# Fitting a nanobody to a helical surface of a DUF3291 protein

A site that mixes exposed hydrocarbon with acidic and polar groups poses a chemical problem: a binder has to cover the greasy parts without stripping water from polar atoms that it cannot pair. Here such a site lay on the helices and loops of a DUF3291 domain-containing protein from Bacteroidota, and the binder was a nanobody.

Target sequence: MPRLAQFNIIKLIDELDSPTIKEFKDFLAPVNLLAEDSPGFIWRLKDETGTDATAIETPYEDPLIFVNMSVWKDYASLADYTYQTVHSYFLKSRKKWASKMAGHTAVMWYIEEGHIPSLAEAKDKLDVLNSKGSGPEAFSMTDVYHVDGSKLKS

Starting nanobody: QVQLVESGGGLVQAGGSLRLSCAASGRTSSLSSMGWFRRAPGKEREFVATIHLKYDFTFYTDSVKGRFTISRDHAKNTVSLQMNSLRPEDTAVYYCAASSRRGLFDDEEYYDYWGQGTRVTVSA

In silico complex, binder last:
């Protein structure tokens, strides 16, 4: 059965160790471990320390752009985690820490079971979403597609 | 079934401290998280704090952060709420709640079990 990959970027308004960003940084471990405990979770991007992804070199030149990526059984599993746990506070609070970016900052796509997506693959999917809009190949959180290519949510 | 019993409520002056306790009994091995909600007179019940029973992660509503501490005693199936620097607006009935759903939640709809509540009154 195909699995759902999700990739997102955030451009912080300040450095990770600044007081303005402290709440964001303090949330990373709890929200990442909550994802791992959630039904349908498969895999997430993390650095060599295993706690978060903030030390990973990204495909973006801007040092204030950070990435995150995870793999889930299906959209329902990802959505349940994203919107129903305390992770929703993190989403609602994003403007405290993030600069506005042009275009989409999050993308989803289907992968074969057992595949672990690379950052290059993820950036390509986000670029497709930004150039072509949502479709079966790459789609946004607001315009979701089923594995068979039909719309699940718009 | 799980039963939750709160204790530790009472009257305290502003700036004072209280420690609430919640004892869980019954089929407690199925619980994933426990937390505290409160209802002030004339207001809707609101989230206060919660703790994940596997990882001990905590989450607090903004108005109590830095003043309240939720903790658990693994040996006694007890969750406590240490309330410091109390203010008159903290006056409420405090309810212990527990969830068997994996995750950590600040919405009361995800909590399956509730205590009867314990009253906390903070005088000016």
């Amino acid at each position: 059965m195909p699995r759902l990959a999700q990739f997102n970027i955030i451009k912080l308004i300040d450095e990770l160790d600044s007081p303005t960003i402290k709440e964001f940084k303090d949330f990373l471990a709890p929200v990442n471990l909550l994802a791992e405990d959630s039904p349908g979770f498969i895999w997430r991007l993390k650095d060599e320390t295993g706690t978060d992804a903030t030390a990973i070199e990204t495909p973006y030149e801007d040092p204030l752009i950070f990435v995150n990526m995870s793999v889930w059984k299906d959209y329902a599993s990802l959505a349940d985690y994203t919107y129903q746990t305390v992770h929703s506070y993190f989403l609602k609070s994003r403007k405290k820490w993030a600069s506005k970016m042009a275009g989409h900052t999050a993308v989803m796509w289907y992968i074969e079971e057992g595949h672990i997506p690379s950052l290059a693959e993820a950036k390509d999917k986000l670029d497709v979403l930004n150039s072509k809009g949502s479709g079966p190949e790459a789609f946004s959180m607001t315009d979701v597609y089923h594995v068979d290519g039909s719309k699940l949510k718009s | 079934q799980v039963q939750l019993v709160e204790s530790g409520g009472g009257l305290v002056q502003a700036g004072g401290s209280l420690r609430l306790s919640c004892a869980a009994s019954g089929r407690t091995s199925s619980l994933s998280s426990m937390g505290w909600f409160r209802r002030a007179p004339g207001k809707e019940r609101e989230f206060v704090a919660t703790i994940h029973l596997k990882y001990d992660f905590t989450f607090y509503t903004d108005s109590v952060k830095g003043r309240f501490t939720i903790s658990r005693d693994h040996a006694k199936n007890t969750v406590s709420l240490q309330m410091n620097s109390l203010r008159p607006e903290d006056t409420a009935v405090y309810y212990c709640a527990a969830s068997s759903r994996r995750g950590l939640f600040d919405d009361e709809e995800y909590y399956d079990y509730w205590g009867q509540g314990t009253r906390v009154t903070v005088s000016a």

All structures were computed rather than measured, as was every verdict on whether a mutation helped, harmed or preserved binding. Each trial modified the best design so far, called the baseline. Residue numbers run sequentially along each chain and follow no antibody scheme.

## CDR3 and the neighboring edge of CDR1

The predicted consequence of F105M for complex formation was a loss. Phe105 in CDR3 had rested against the target's Gln84 and Thr85, whereas the methionine variant could not be placed reliably. A flat, rigid ring may have suited this surface better than a flexible chain.

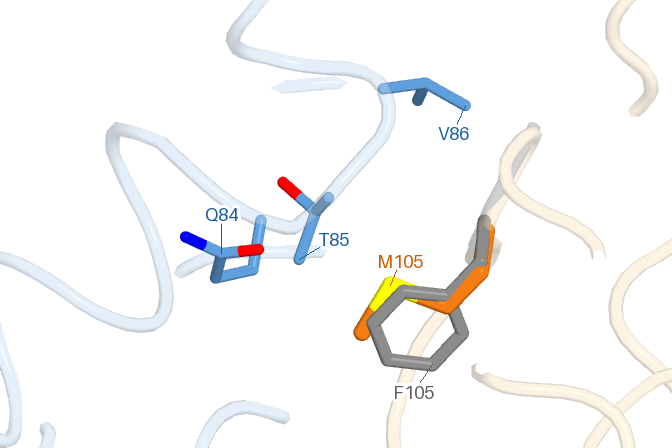
F105M laid onto the earlier design's pose, with the old side chain in gray, the new one in orange, and target residues Gln84, Thr85 and Val86 in blue. Each close-up shows one of several predicted models, with close polar atoms joined by dashes; the text goes by what most predictions agree on, which may be fewer bonds.

No effect on affinity was expected from S32N, and it was not kept. Ser32 in CDR1 had only grazed the target's Asp37, and asparagine found no lasting partner. Elsewhere, binder Asp106 gained packing and a backbone hydrogen bond with target Thr85, while binder Tyr110 lost its packing against target Gln84.

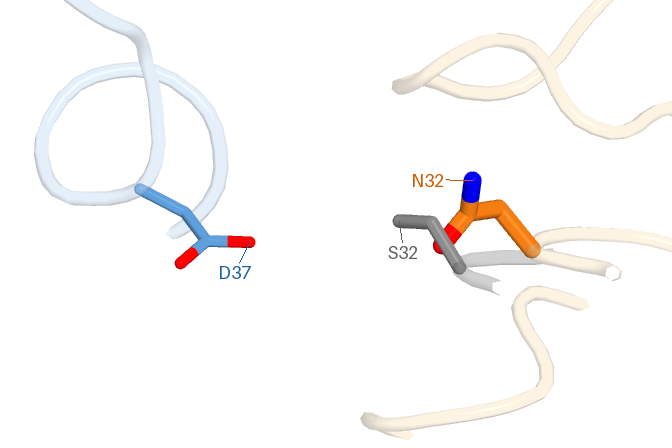
S32N beside the target's Asp37.

Carrying D106M, the modelled complex appeared more stable than the baseline. Asp106 in CDR3 had held a charged side chain against the target's nonpolar Val86. Methionine kept that contact and also reached target Tyr89, which gained a hydrogen bond with binder Asp62. A longer, uncharged side chain probably matched this hydrophobic patch better. D106M was carried forward.

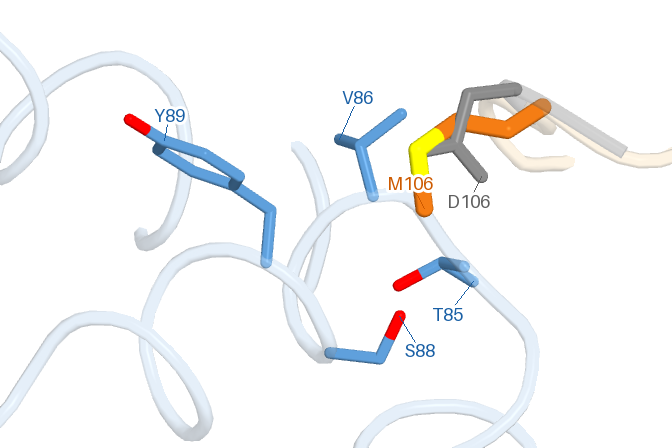
D106M with target residues Thr85, Val86, Ser88 and Tyr89.

Variant G103A showed a loss in predicted affinity. Gly103 in CDR3 had lain just within reach of the target's Leu34 and Asp37. Alanine made a backbone hydrogen bond to Asp37, so the contacts alone did not explain the loss. Its methyl group may have crowded the loop or disfavored a backbone shape that glycine adopts easily.

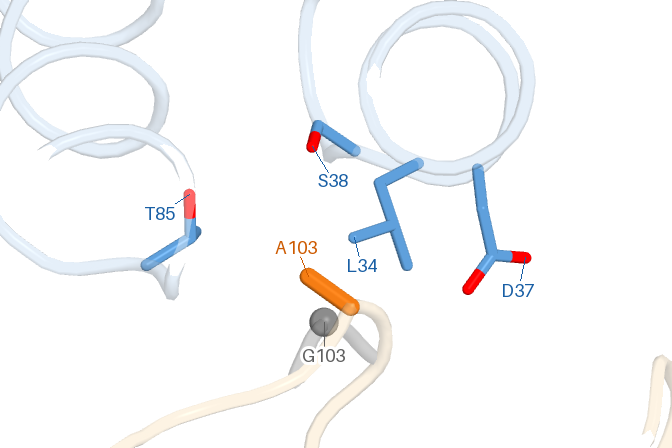
G103A with target residues Leu34, Asp37, Ser38 and Thr85.

S32T yielded a binder predicted to grip about as firmly as the baseline, so serine stayed. Threonine gave up the faint contact with target Asp37, while binder Phe57 picked up target Leu33. Together with S32N, this suggested that the CDR1 position contributed little.

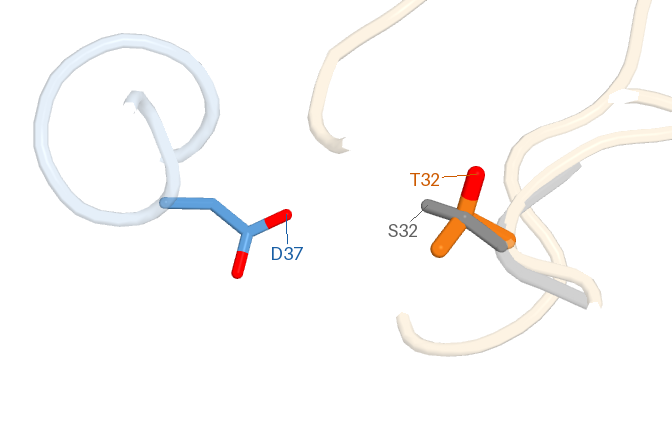
S32T near the target's Asp37.

## Polar contacts of CDR3

With R101H, computed binding held roughly steady, and the baseline was unchanged. Arg101 of the binder had formed a salt bridge with the target's Asp80, and histidine made no persistent contact. Binder Gly103 gained a backbone hydrogen bond to target Asp37. That bond may have compensated, or the salt bridge may have been worth little, as is common where water competes for the charges.

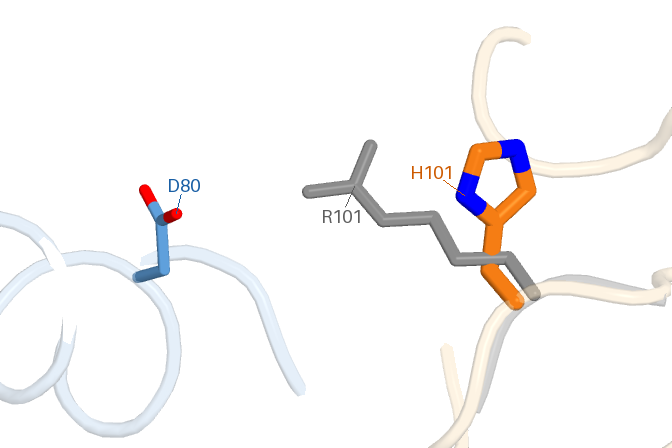
R101H and the target's Asp80.

For Y110S, the computed result was a loss of binding. The binder's Tyr110 had hydrogen-bonded to target Gln84, but serine made no stable contact. Although both side chains carry a hydroxyl, serine was presumably too short to reach the target.

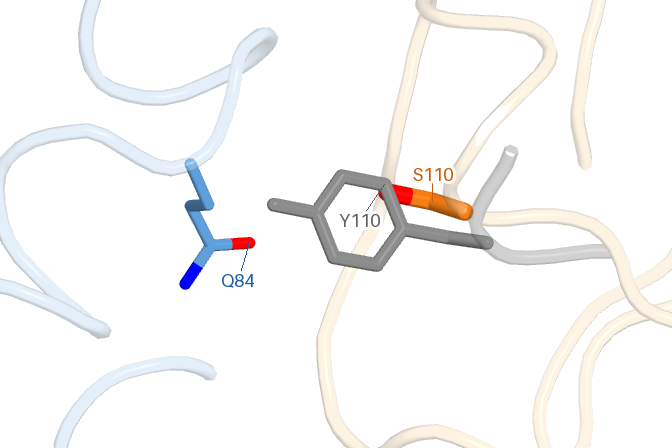
Y110S and the target's Gln84.

## The surface around target Leu34

The expected effect of G103L on affinity was strongly detrimental. Where the binder's glycine had brushed target Leu34 and Asp37, leucine left the nanobody without a dependable docking position. The larger penalty relative to alanine suggested a shortage of room.

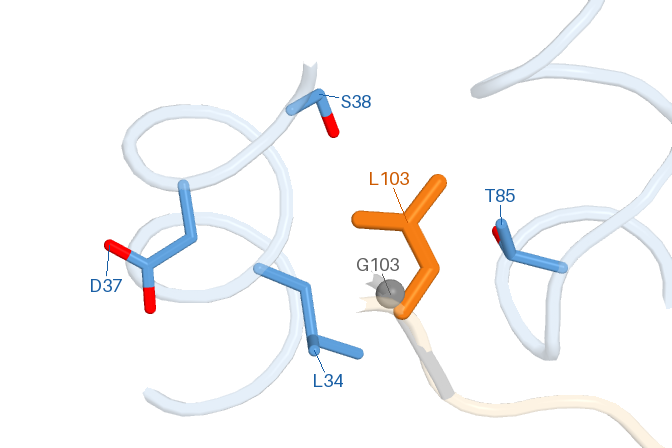
G103L among target residues Leu34, Asp37, Ser38 and Thr85.

With L104S in place, the modelled complex appeared far less stable than the baseline. Leu104 in CDR3 had nestled against the target's Leu34 and Val86, and its backbone had hydrogen-bonded to that of Val86. No trustworthy arrangement emerged for the serine variant. Serine could in principle make the same backbone bond, so the missing hydrophobic bulk was the likelier cause.

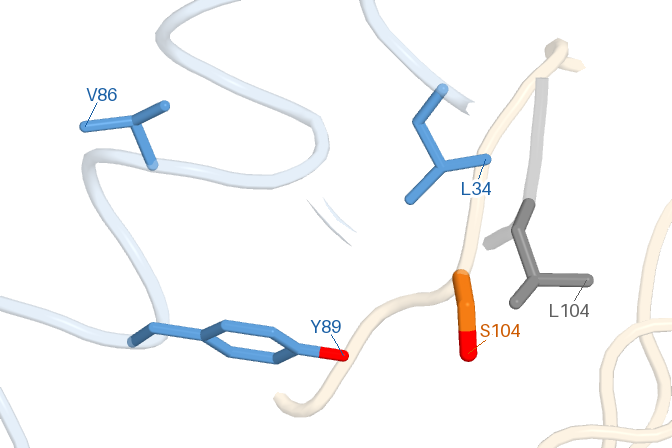
L104S with target residues Leu34, Val86 and Tyr89.

Variant F57M showed essentially no change in predicted affinity. Phe57 in CDR2 had covered the target's Pro30 and Leu34, and methionine touched both as well as Leu33. This stretch of helix seemed to accept either hydrophobic shape. The wider contact brought no evident advantage, and phenylalanine remained.

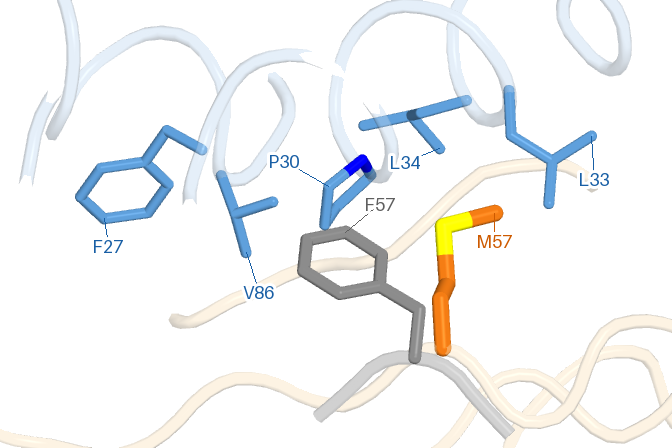
F57M with target residues Phe27, Pro30, Leu33, Leu34 and Val86.

L104W yielded a binder expected to grip far less firmly than the baseline. Tryptophan still met target Leu34 and Val86 and added Pro30, but the backbone bond to Val86 disappeared and the nanobody shifted. Binder His52 and Asp62 lost their hydrogen bonds to target Asp37 and Tyr89, respectively, and binder Phe59 left target Val86. A new salt bridge from binder Lys54 to target Asp37 did not make up for this, nor did contact between binder Phe57 and target Leu33. Since serine had also fared badly, position 104 apparently needed both nonpolar character and a suitable size.

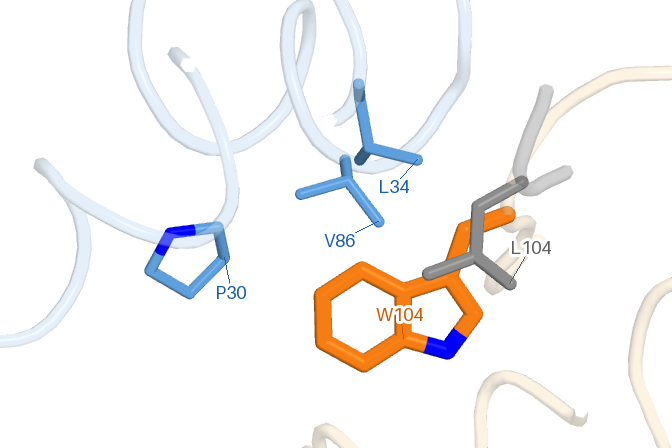
L104W with target residues Pro30, Leu34 and Val86.

## CDR3 beside target Gln84

With Y110K, predicted binding improved, and the mutation joined D106M in the baseline. Tyrosine's hydrogen bond to target Gln84 gave way to a glancing contact, so the contacts did not account for the gain. The trial also made that bond an unlikely sole explanation for Y110S. Lysine's length or positive charge may have supplied something that serine lacked.

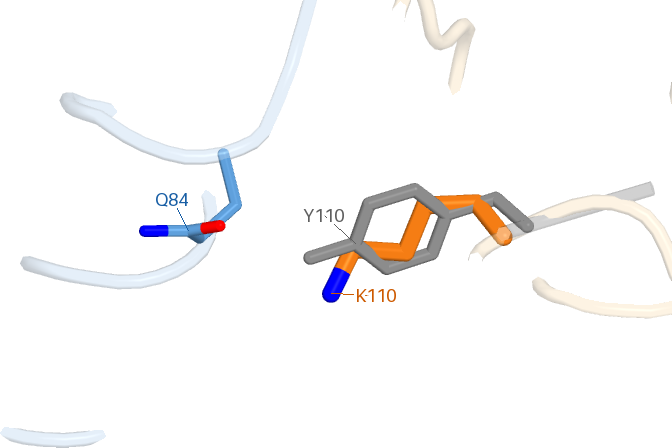
Y110K beside the target's Gln84.

## CDR2 and CDR3 around target Asp37

The consequence of Y55L for complex formation was a predicted gain. Tyr55 in CDR2 had leaned on the target's Leu33 and Asp37, whereas leucine touched only Leu33. Nearby, binder Phe57 gained contacts with target Phe27, Val31 and Val86. Withdrawing a ring from beside the carboxylate may have left that charge better solvated and let Phe57 settle onto the hydrophobic surface. Y55L was carried forward.

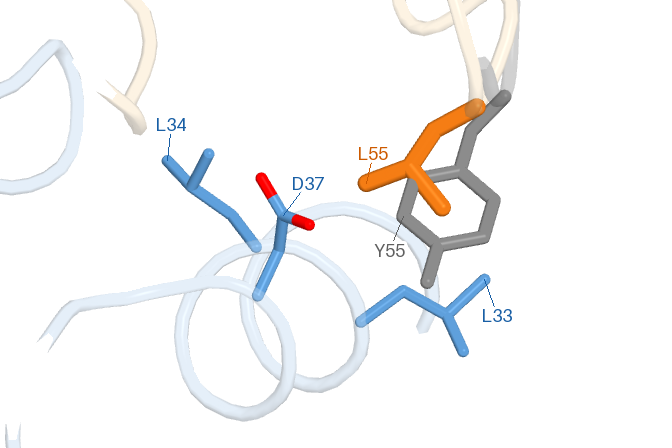
Y55L with target residues Leu33, Leu34 and Asp37.

The computed effect of G103W on affinity was severely detrimental. Glycine's light contact with target Leu34 and Asp37 was replaced by no credible binding geometry. As with alanine and leucine, sparse contacts at this CDR3 position had apparently not meant space waiting to be filled.

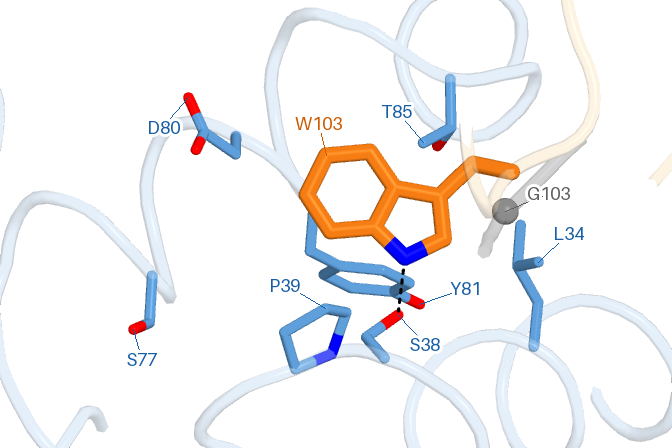
G103W with surrounding target residues, including Leu34, Ser38, Pro39, Tyr81 and Thr85.

Carrying L55F, the predicted complex appeared less stable than the baseline. Phenylalanine kept leucine's contact with target Leu33 but pressed on Asp37 again, and binder Phe57 lost target Val31. Because phenylalanine and tyrosine both trailed leucine, the likely drawback was their shared ring more than tyrosine's hydroxyl.

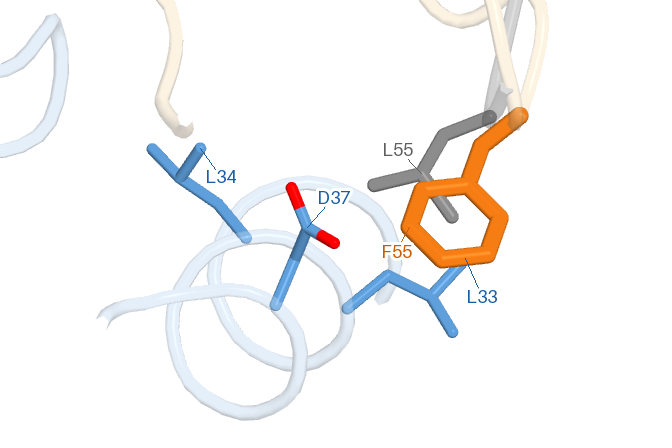
L55F with target residues Leu33, Leu34 and Asp37.

## The whole interface

The best design was Y55L+D106M+Y110K. It had a confidently modelled interface and was predicted to bind far better than the starting nanobody.

Final sequence: QVQLVESGGGLVQAGGSLRLSCAASGRTSSLSSMGWFRRAPGKEREFVATIHLKLDFTFYTDSVKGRFTISRDHAKNTVSLQMNSLRPEDTAVYYCAASSRRGLFMDEEKYDYWGQGTRVTVSA

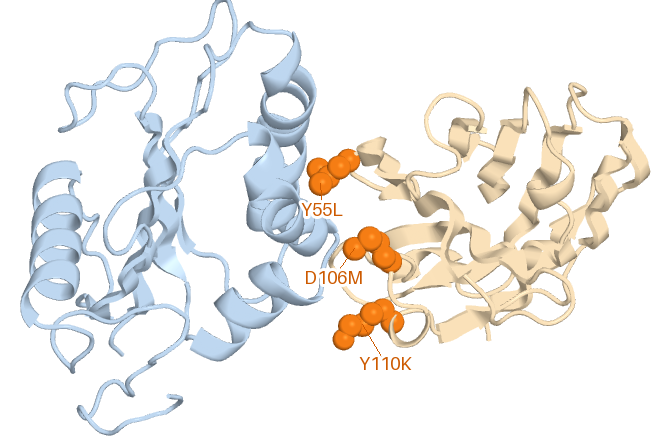
The final complex, with the target in pale blue, the binder in pale orange, and the side chains of Y55L+D106M+Y110K as orange spheres.

The predictions favored a binder that covered the target's Phe27, Pro30, Val31, Leu34, Val86 and Tyr89 with well-fitted nonpolar side chains. Binder Phe57, Phe59, Leu104 and Met106 supplied that cover, with Met106 touching only Val86 in the final model. Around them, binder His52 and Lys54 paired with target Asp37, framework Lys65 with target Glu23 and Tyr89, and binder Arg102 lay against target Pro39. Neither these surrounding binder residues nor Phe59 were tested by mutation.

Within the binder, the predictions favored leucine at 104 with its backbone bond intact, glycine at 103, an aromatic ring at 105, and methionine over aspartate at 106. They preferred leucine at 55 and lysine at 110, accepted either phenylalanine or methionine at 57, and were indifferent to the mutations tried at 32 and 101. They argued against adding a side chain at 103, making 104 small and polar or much bulkier, shortening 110 to serine, or setting a ring at 55 against the target's Asp37.